Changing a nanobody against a DUF1330 protein

The starting design is a 114-residue nanobody set against a mostly helical surface of a DUF1330 domain-containing protein from Pseudomonadota.

Target: MTAFYIGQHEIDDEAAFADYLKQTRPFIEKHGGRYLTKAGTHEMLEGPRPSRVVVVEFPSKRAIKDWYNDPGYRPLIAKRHAAARSVMIAVEGQ

Starting nanobody: QVQLQESGGGLVQAGGSLRLSCAASGSLSSSDIAGWYRQAPGKQREFVAISIDGETLYAGSVKGRFTISRDNAKNTVYLQMNSLEPEDTAVYYCNVMQGSKDYWGQGTQVTVSA

Predicted structure:
């Protein structure tokens, strides 16, 4: 059952966040993630606008958790925390 | 295998503008990450700008002055540099990441005189 990672980020340090994004891409791909949305195209229907919104399809919610817990990805979490405030969500698809 | 060739560097007076181009030998897609980095003498290579999934991010020192863009049909990445300062003097490197593979150009020299 496919699942979706939804990321919402308030970017405080663009250079550091760019480094995080570049280093993170191989881990998302390793775990079968596929980007579904064009970054930067979000329009708010209500509420405050996050700097970045991304939706990534994965083969399962298990795959999202395996990515998040990947030993190679774990150090990048600290880089992300230093660069941005994030809401990261895993949700099952139908 | 992608080969990258930068052009458009040169000597310019402070306050001037330059446009760098980076021609890729292979096809660029919207999922590829494109970026510019620079290295001044005696310093480490530093981030300048990145284009990822339709978004652009910039180093604080260049934000508002530099603009990264890309034309995937021409397999080319650009850096428009306005309001140049002597501190922008460096070799500028184009970078493209396709999946986990990271490709770098040879660099183009930009020199900004006072």
């Amino acid at each position: 059952m496919t699942a979706f990672y939804i990321g919402q980020h308030e970017i405080d340090d663009e250079a550091a966040f760019a480094d995080y994004l570049k280093q993170t891409r191989p881990f998302i791909e390793k775990h079968g993630g596929r980007y579904l949305t064009k970054a930067g195209t979000h329009e708010m229907l209500e509420g405050p606008r996050p700097s970045r919104v991304v939706v990534v399809e994965f083969p399962s919610k298990r795959a999202i958790k395996d990515w998040y817990n990947d030993p190679g990805y774990r150090p990048l979490i600290a880089k992300r925390h230093a660069a941005a405030r994030s809401v990261m969500i895993a949700v099952e698809g139908q | 295998q992608v080969q990258l060739q930068e052009s458009g560097g040169g000597l310019v007076q402070a306050g001037g503008s330059l446009r760098l181009s980076c021609a890729a030998s292979g096809s660029l897609s919207s999922s590829d990450i494109a970026g510019w980095y620079r290295q001044a003498p005696g310093k480490q290579r530093e981030f300048v700008a990145i284009s990822i999934d339709g978004e652009t991010l910039y180093a604080g020192s260049v934000k508002g002055r530099f603009t990264i863009s890309r034309d995937n049909a021409k397999n080319t990445v650009y850096l428009q540099m306005n309001s140049l300062e002597p501190e922008d003097t460096a070799v500028y490197y184009c970078n493209v990441m396709q999946g986990s593979k990271d490709y770098w150009g040879q660099g183009t020299q930009v020199t900004v005189s006072a």

Every structure and outcome here comes from computer prediction, not from experiment. Numbering runs sequentially along each chain rather than by an antibody scheme.

The nanobody's F47, I50 and L57 gather around target A18, while Y58 and K63 hold target E14. In CDR1, S31 and I33 meet target R25. In CDR2, D53 forms salt bridges with target R25 and R52, and E55 also pairs with R52. In CDR3, N95, M97 and D102 surround target K22. Each mutant is made from the template, the best design so far, and compared with it. Changes are always in the nanobody, and the residues they touch are the target's.

Mutant 1. What happens with I50M and S100Y, where I50 rests on A18 and S100 on P26? Prediction: The ranking is essentially unchanged, and the template stays. M50 keeps A18 and reaches K22, while Y100 still lies on P26. The larger side chains seem to fit without adding much.

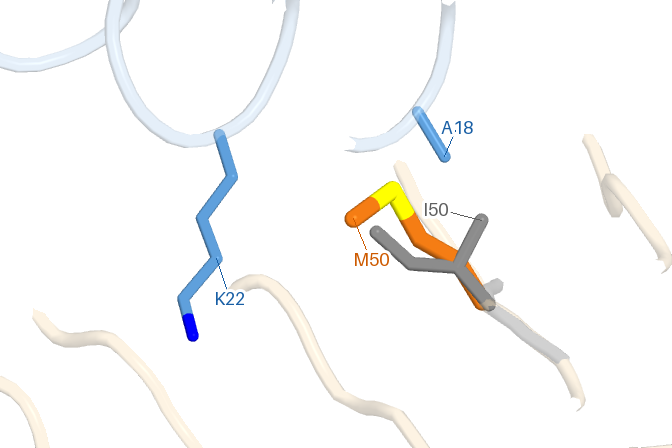
I50M beside target A18 and K22, with the old side chain gray, the new one orange and target residues blue. Here and below, any dashes link polar atoms that lie close in one sampled model; the text goes by what most predictions agree on, which may be fewer bonds.

Mutant 2. E55 lies against A39, G40 and R52, forming a salt bridge with the last; what does E55L do? Prediction: It ranks better and becomes the template. L55 packs on R52. Nanobody D53 loses both salt bridges but gains contact with K38 and a backbone hydrogen bond to G40, while I52 leaves L21. Shedding one of two nearby negative charges may let the loop settle more comfortably.

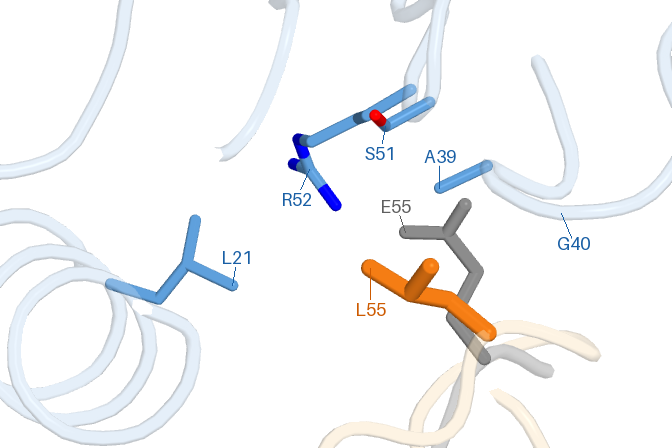
E55L with target L21, A39, G40 and R52.

Mutant 3. How do I33D and L55Y fare, given that I33 touches K22 and R25, and L55 touches R52? Prediction: The pair ranks far worse, with no reliable binding pose. Aspartate may lose packing against the long stems of K22 and R25, or tyrosine may crowd the loop.

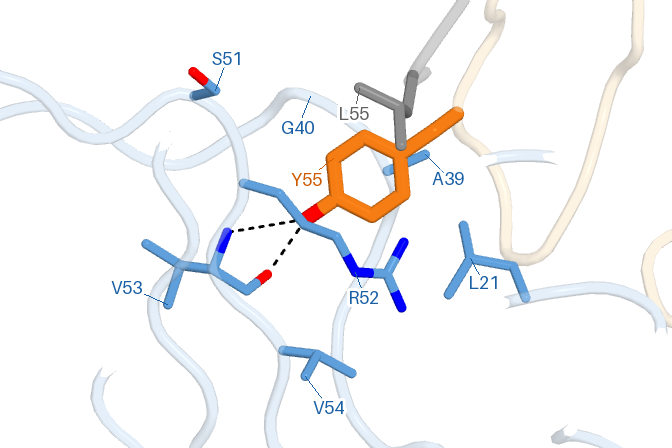
L55Y near target A39, G40 and R52.

Mutant 4. L57 sits on E14, F17 and A18, while G99 grazes R25 and E29; what follows from L57Y with G99D? Prediction: Predicted binding is much weaker. Y57 gains I11 and L21 but loses F17, and D99 only brushes E29. Nanobody D53 regains its R25 salt bridge but leaves K38 and G40, suggesting that CDR2 is displaced.

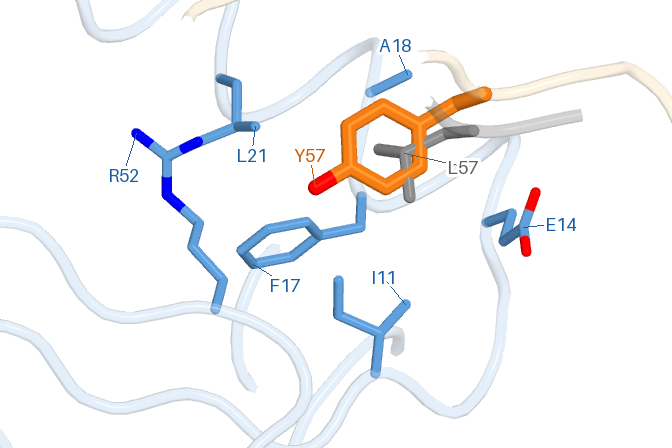
L57Y among target I11, E14, F17, A18 and L21.

Mutant 5. What about L55K with S100N, where L55 meets R52, and S100 touches P26 and hydrogen-bonds to E29? Prediction: The combination is computed to be highly unfavorable, and no dependable pose emerges. Lysine beside R52 could be repelled, though the asparagine may also contribute.

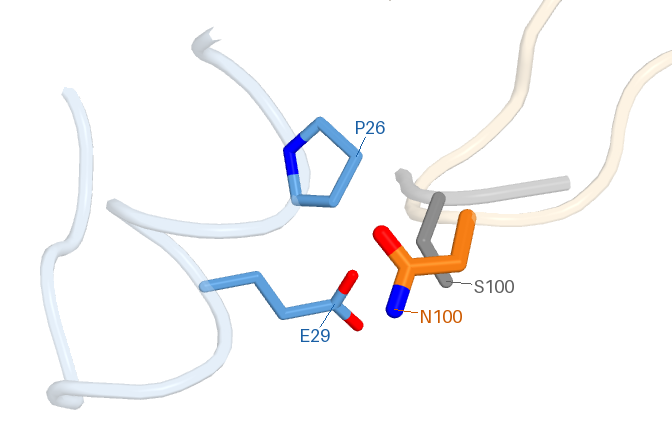
S100N laid onto the template's pose, near target P26 and E29.

Mutant 6. D53 contacts K38 and the G40 backbone, and S100 engages P26 and E29; how does D53H with S100P compare? Prediction: It ranks far worse. H53 packs on Y35, K38 and A39, moving its backbone bond to A39. P100 scarcely reaches E29. Proline has neither a hydroxyl nor a backbone NH, which may explain part of the loss.

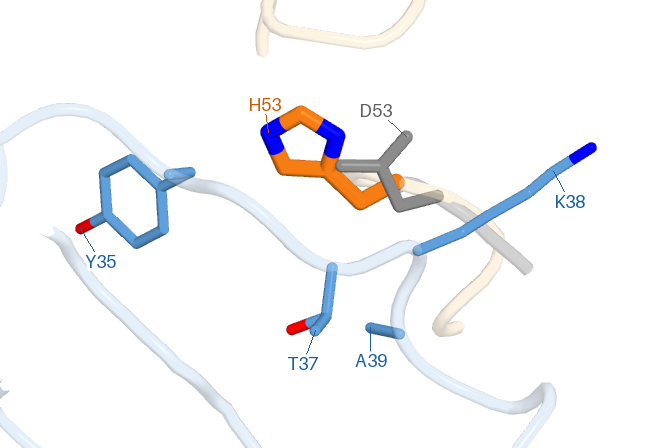
D53H beside target Y35, K38 and A39.

Mutant 7. What does L57H do at the leucine's site on E14, F17 and A18? Prediction: Predicted binding is far weaker, and the nanobody cannot be placed with confidence. A flat, polar ring probably suits this partly greasy patch less well than leucine.

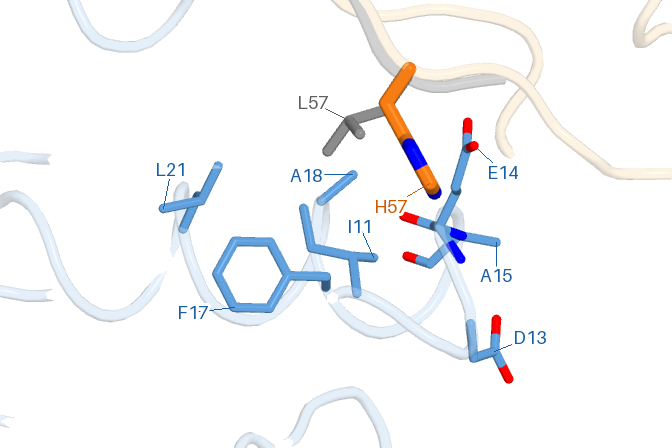
L57H laid onto the template's pose, near target E14, F17 and A18.

Mutant 8. How does L57Y fare alone, replacing the same contacts with E14, F17 and A18? Prediction: It ranks far worse, so the tyrosine is enough to explain mutant 4. Y57 again trades F17 for I11 and L21. Nanobody D53 leaves K38 and G40, and L55 leaves R52. The ring appears to fit at its neighbors' expense.

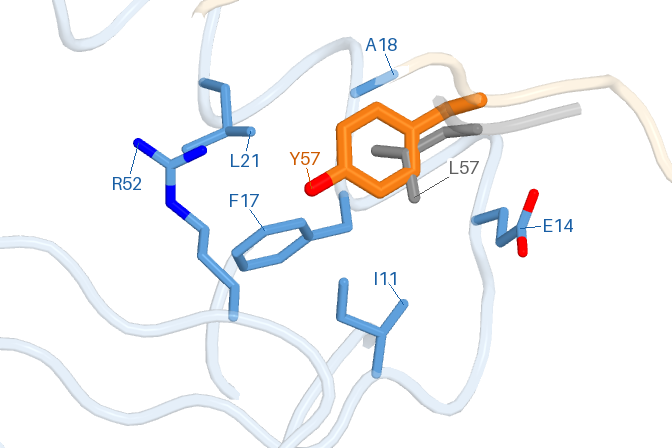
L57Y with target I11, E14, F17, A18 and L21.

Mutant 9. With D53 at K38 and G40, and G99 just skimming R25 and E29, what comes of D53N and G99D? Prediction: The pair is computed to be unfavorable. N53 loses K38 and bonds to the A39 backbone instead, while D99 remains at the fringe of E29. Removing a negative charge near K38, or adding one near E29, could be responsible.

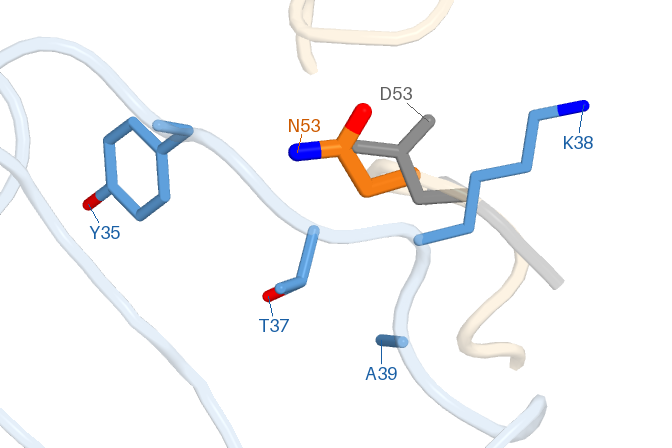
D53N near target K38 and A39.

Mutant 10. Y58 hydrogen-bonds to E14 through its backbone; what is the effect of Y58V? Prediction: The mutant ranks about level, and the template is kept. V58 makes the same bond, which presumably needs no particular side chain. Elsewhere, nanobody L55 gains A39, and K63 loses its packing on E14.

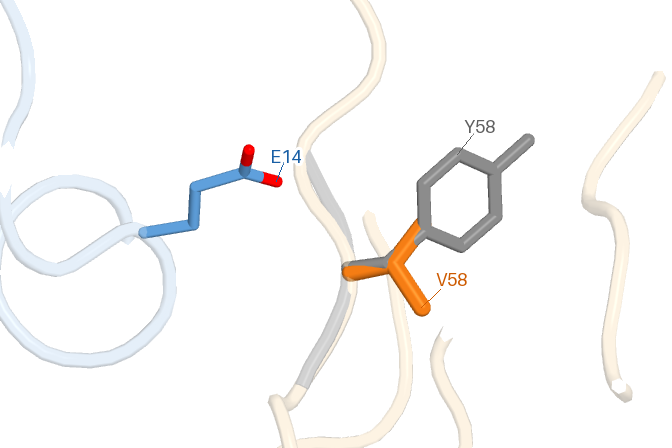
Y58V beside target E14.

Mutant 11. What do G99Y and S100R bring, where G99 lightly touches R25 and E29, and S100 holds P26 and E29? Prediction: Predicted binding is weaker. Y99 packs on E29. R100 keeps P26 and the backbone bond to E29, but loses serine's side-chain bond and forms no salt bridge. That loss, or glycine's lost flexibility, may outweigh the added packing.

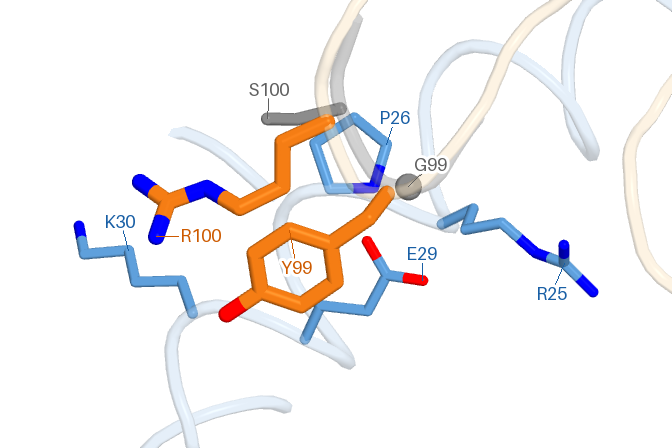
G99Y and S100R near target R25, P26 and E29.

Mutant 12. L57 covers E14, F17 and A18, and G99 borders R25 and E29; how do L57M and G99Q perform? Prediction: Together they rank worse. M57 loses F17, Q99 hardly meets E29, and nanobody I33 slips off K22. Methionine may fill the site less snugly, though its effect is not separated from the glutamine's.

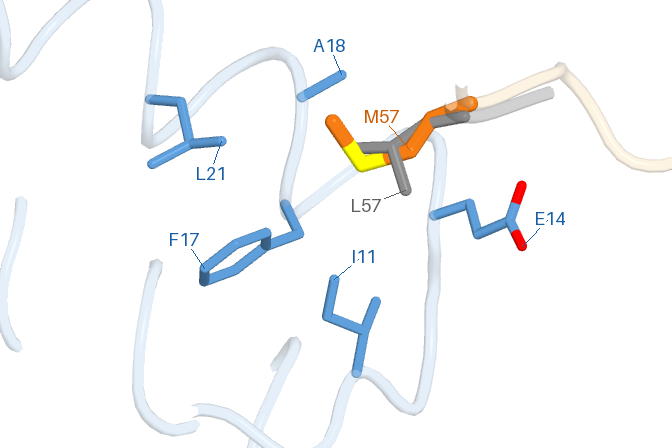
L57M beside target E14, F17 and A18.

Mutant 13. What results from I33Q and L55E, with I33 on K22 and R25, and L55 on R52? Prediction: This ranks far worse and has no convincing pose. Since L55E restores the starting residue, the mutant is simply the starting design plus I33Q. That points to the glutamine, probably too polar to replace isoleucine's packing.

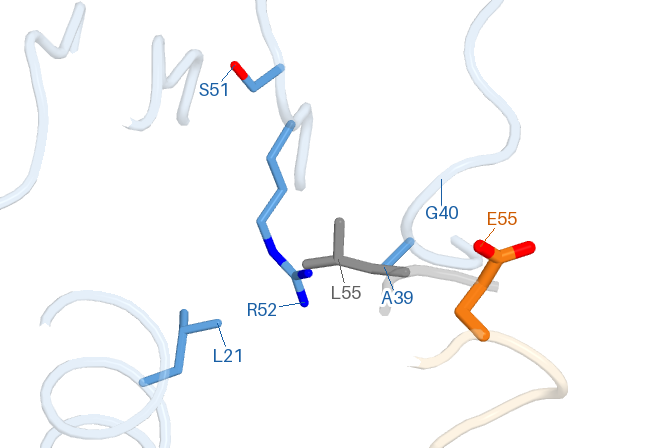
L55E with target A39, G40 and R52.

Mutant 14. D53 meets K38 and G40, and L57 meets E14, F17 and A18; what about D53G with L57Y? Prediction: The combination is computed to be strongly unfavorable, leaving the pose uncertain. L57Y alone is already costly but retains a pose, so glycine may loosen the loop further.

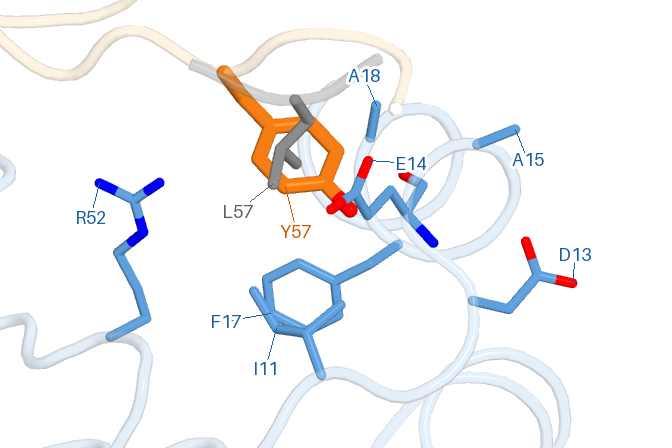
L57Y near target E14, F17 and A18.

Mutant 15. S31 bonds to R25 through its backbone, and I52 only grazes R25 and R52; what do S31D and I52L do? Prediction: Predicted binding is stronger, and both changes join the template. D31 keeps the backbone bond, and L52 packs on A39. Nanobody G54 gains a backbone bond to A39 as D53 loses its bond to G40, and L55 moves from R52 to A39. Closer seating around A39 or attraction between D31 and R25 could help, but neither change is isolated.

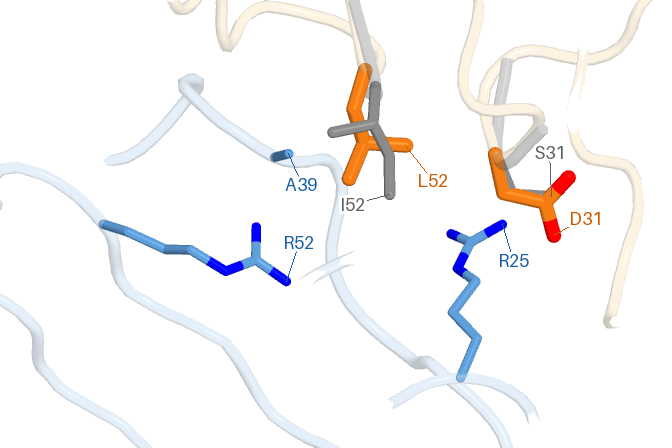
S31D and I52L with target R25, A39 and R52.

Mutant 16. S100 rests on P26 and hydrogen-bonds to E29; how does S100K compare? Prediction: It ranks worse. K100 keeps P26 but loses the hydrogen bond, and no salt bridge replaces it. A short hydroxyl side chain seems better placed for E29 than a long, positive one.

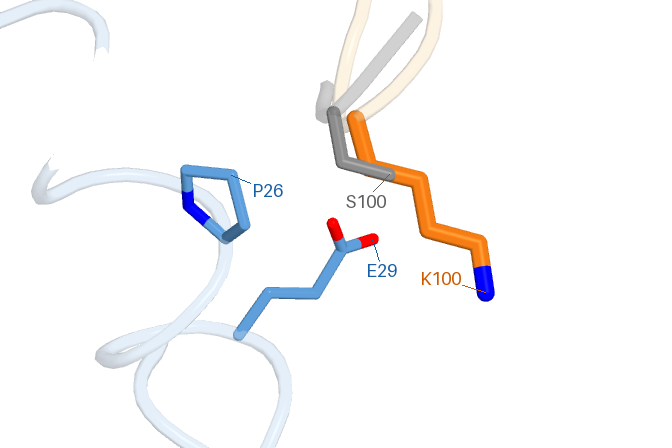
S100K beside target P26 and E29.

Mutant 17. L55 now packs on A39; what happens with L55R? Prediction: Predicted binding is much weaker, with no trustworthy pose. Arginine puts bulk and positive charge near target R52, where both crowding and repulsion are plausible.

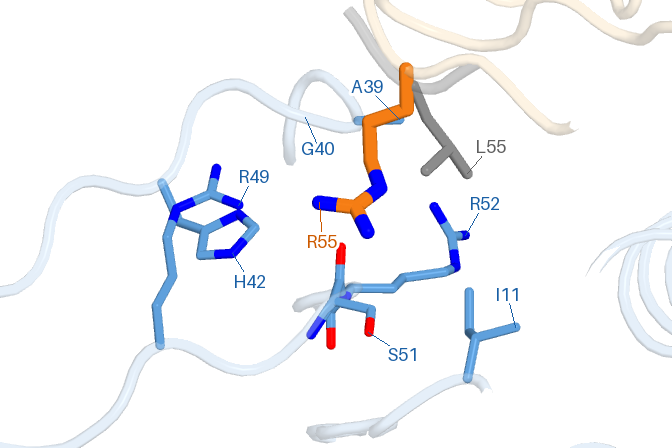
L55R laid onto the template's pose, near target A39, R49 and R52.

Mutant 18. Where I50 touches A18, and D53 touches K38 and A39, what do I50K and D53S produce? Prediction: The pair ranks far worse, and its placement is unresolved. Lysine may bury a charge near A18 and K22, while serine removes a negative charge near K38. Either could matter.

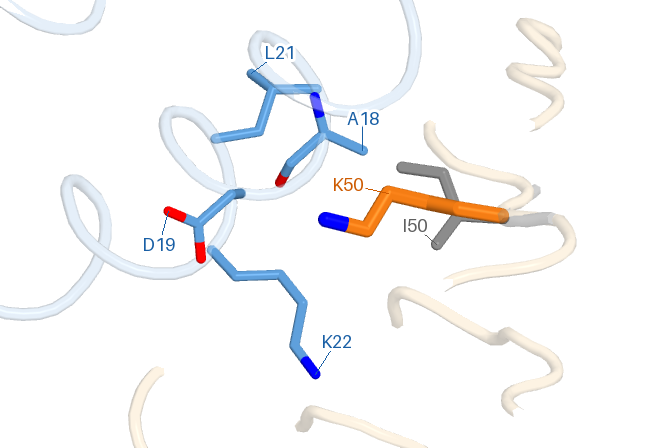
I50K laid onto the template's pose, near target A18, L21 and K22.

Mutant 19. I33 packs on K22 and R25; what is the effect of I33V? Prediction: The change is computed to be unfavorable. V33 keeps R25 but trades K22 for L21, which nanobody L52 now also touches. Isoleucine's extra carbon probably helps it reach K22.

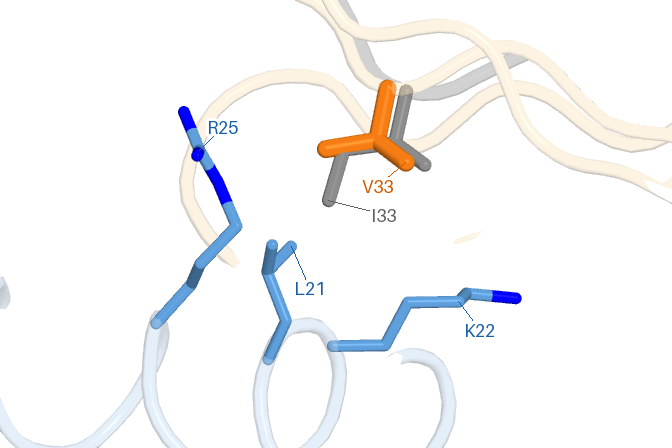
I33V beside target L21, K22 and R25.

The best design overall is mutant 15, carrying S31D, I52L and E55L. It ranks far better than the start, and its predicted interface is confident.

Final nanobody: QVQLQESGGGLVQAGGSLRLSCAASGSLSSDDIAGWYRQAPGKQREFVAISLDGLTLYAGSVKGRFTISRDNAKNTVYLQMNSLEPEDTAVYYCNVMQGSKDYWGQGTQVTVSA

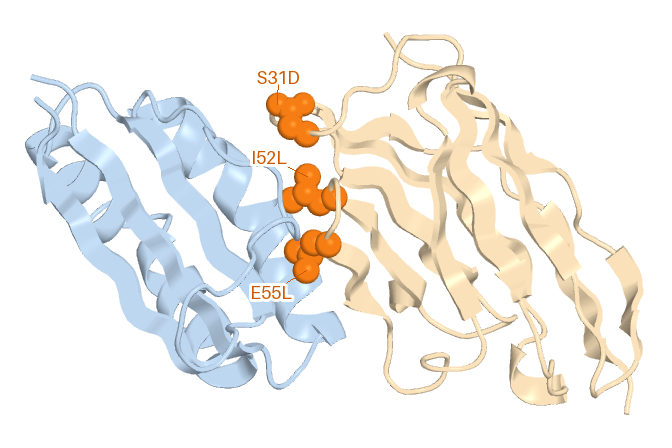
The final complex, with the target pale blue, the nanobody pale orange and the side chains that differ from the start as orange spheres.

What does this target want from a binder? The predictions favor well-fitted aliphatic side chains: isoleucine at nanobody position 33 against target K22 and R25, leucine at 57 against target E14 and A18, and leucines at 52 and 55 around target A39. Nanobody F47 and I50 complete the cover over target A18.

Polar contacts frame this packing. Nanobody Y37, N95 and D102 hold target K22, K63 pairs with target E14, and S100 bonds to target E29. Nanobody positions 31, 54 and 58 bond through their backbones, and 58 tolerates valine. D53 and G99 look worth keeping, although they are only ever changed alongside another residue.

The predictions argue against rings at 57, polar or smaller residues at 33, and positive charge at 55 or 100. On this surface, an opposite charge nearby or extra contact from a larger side chain does not reliably improve predicted binding.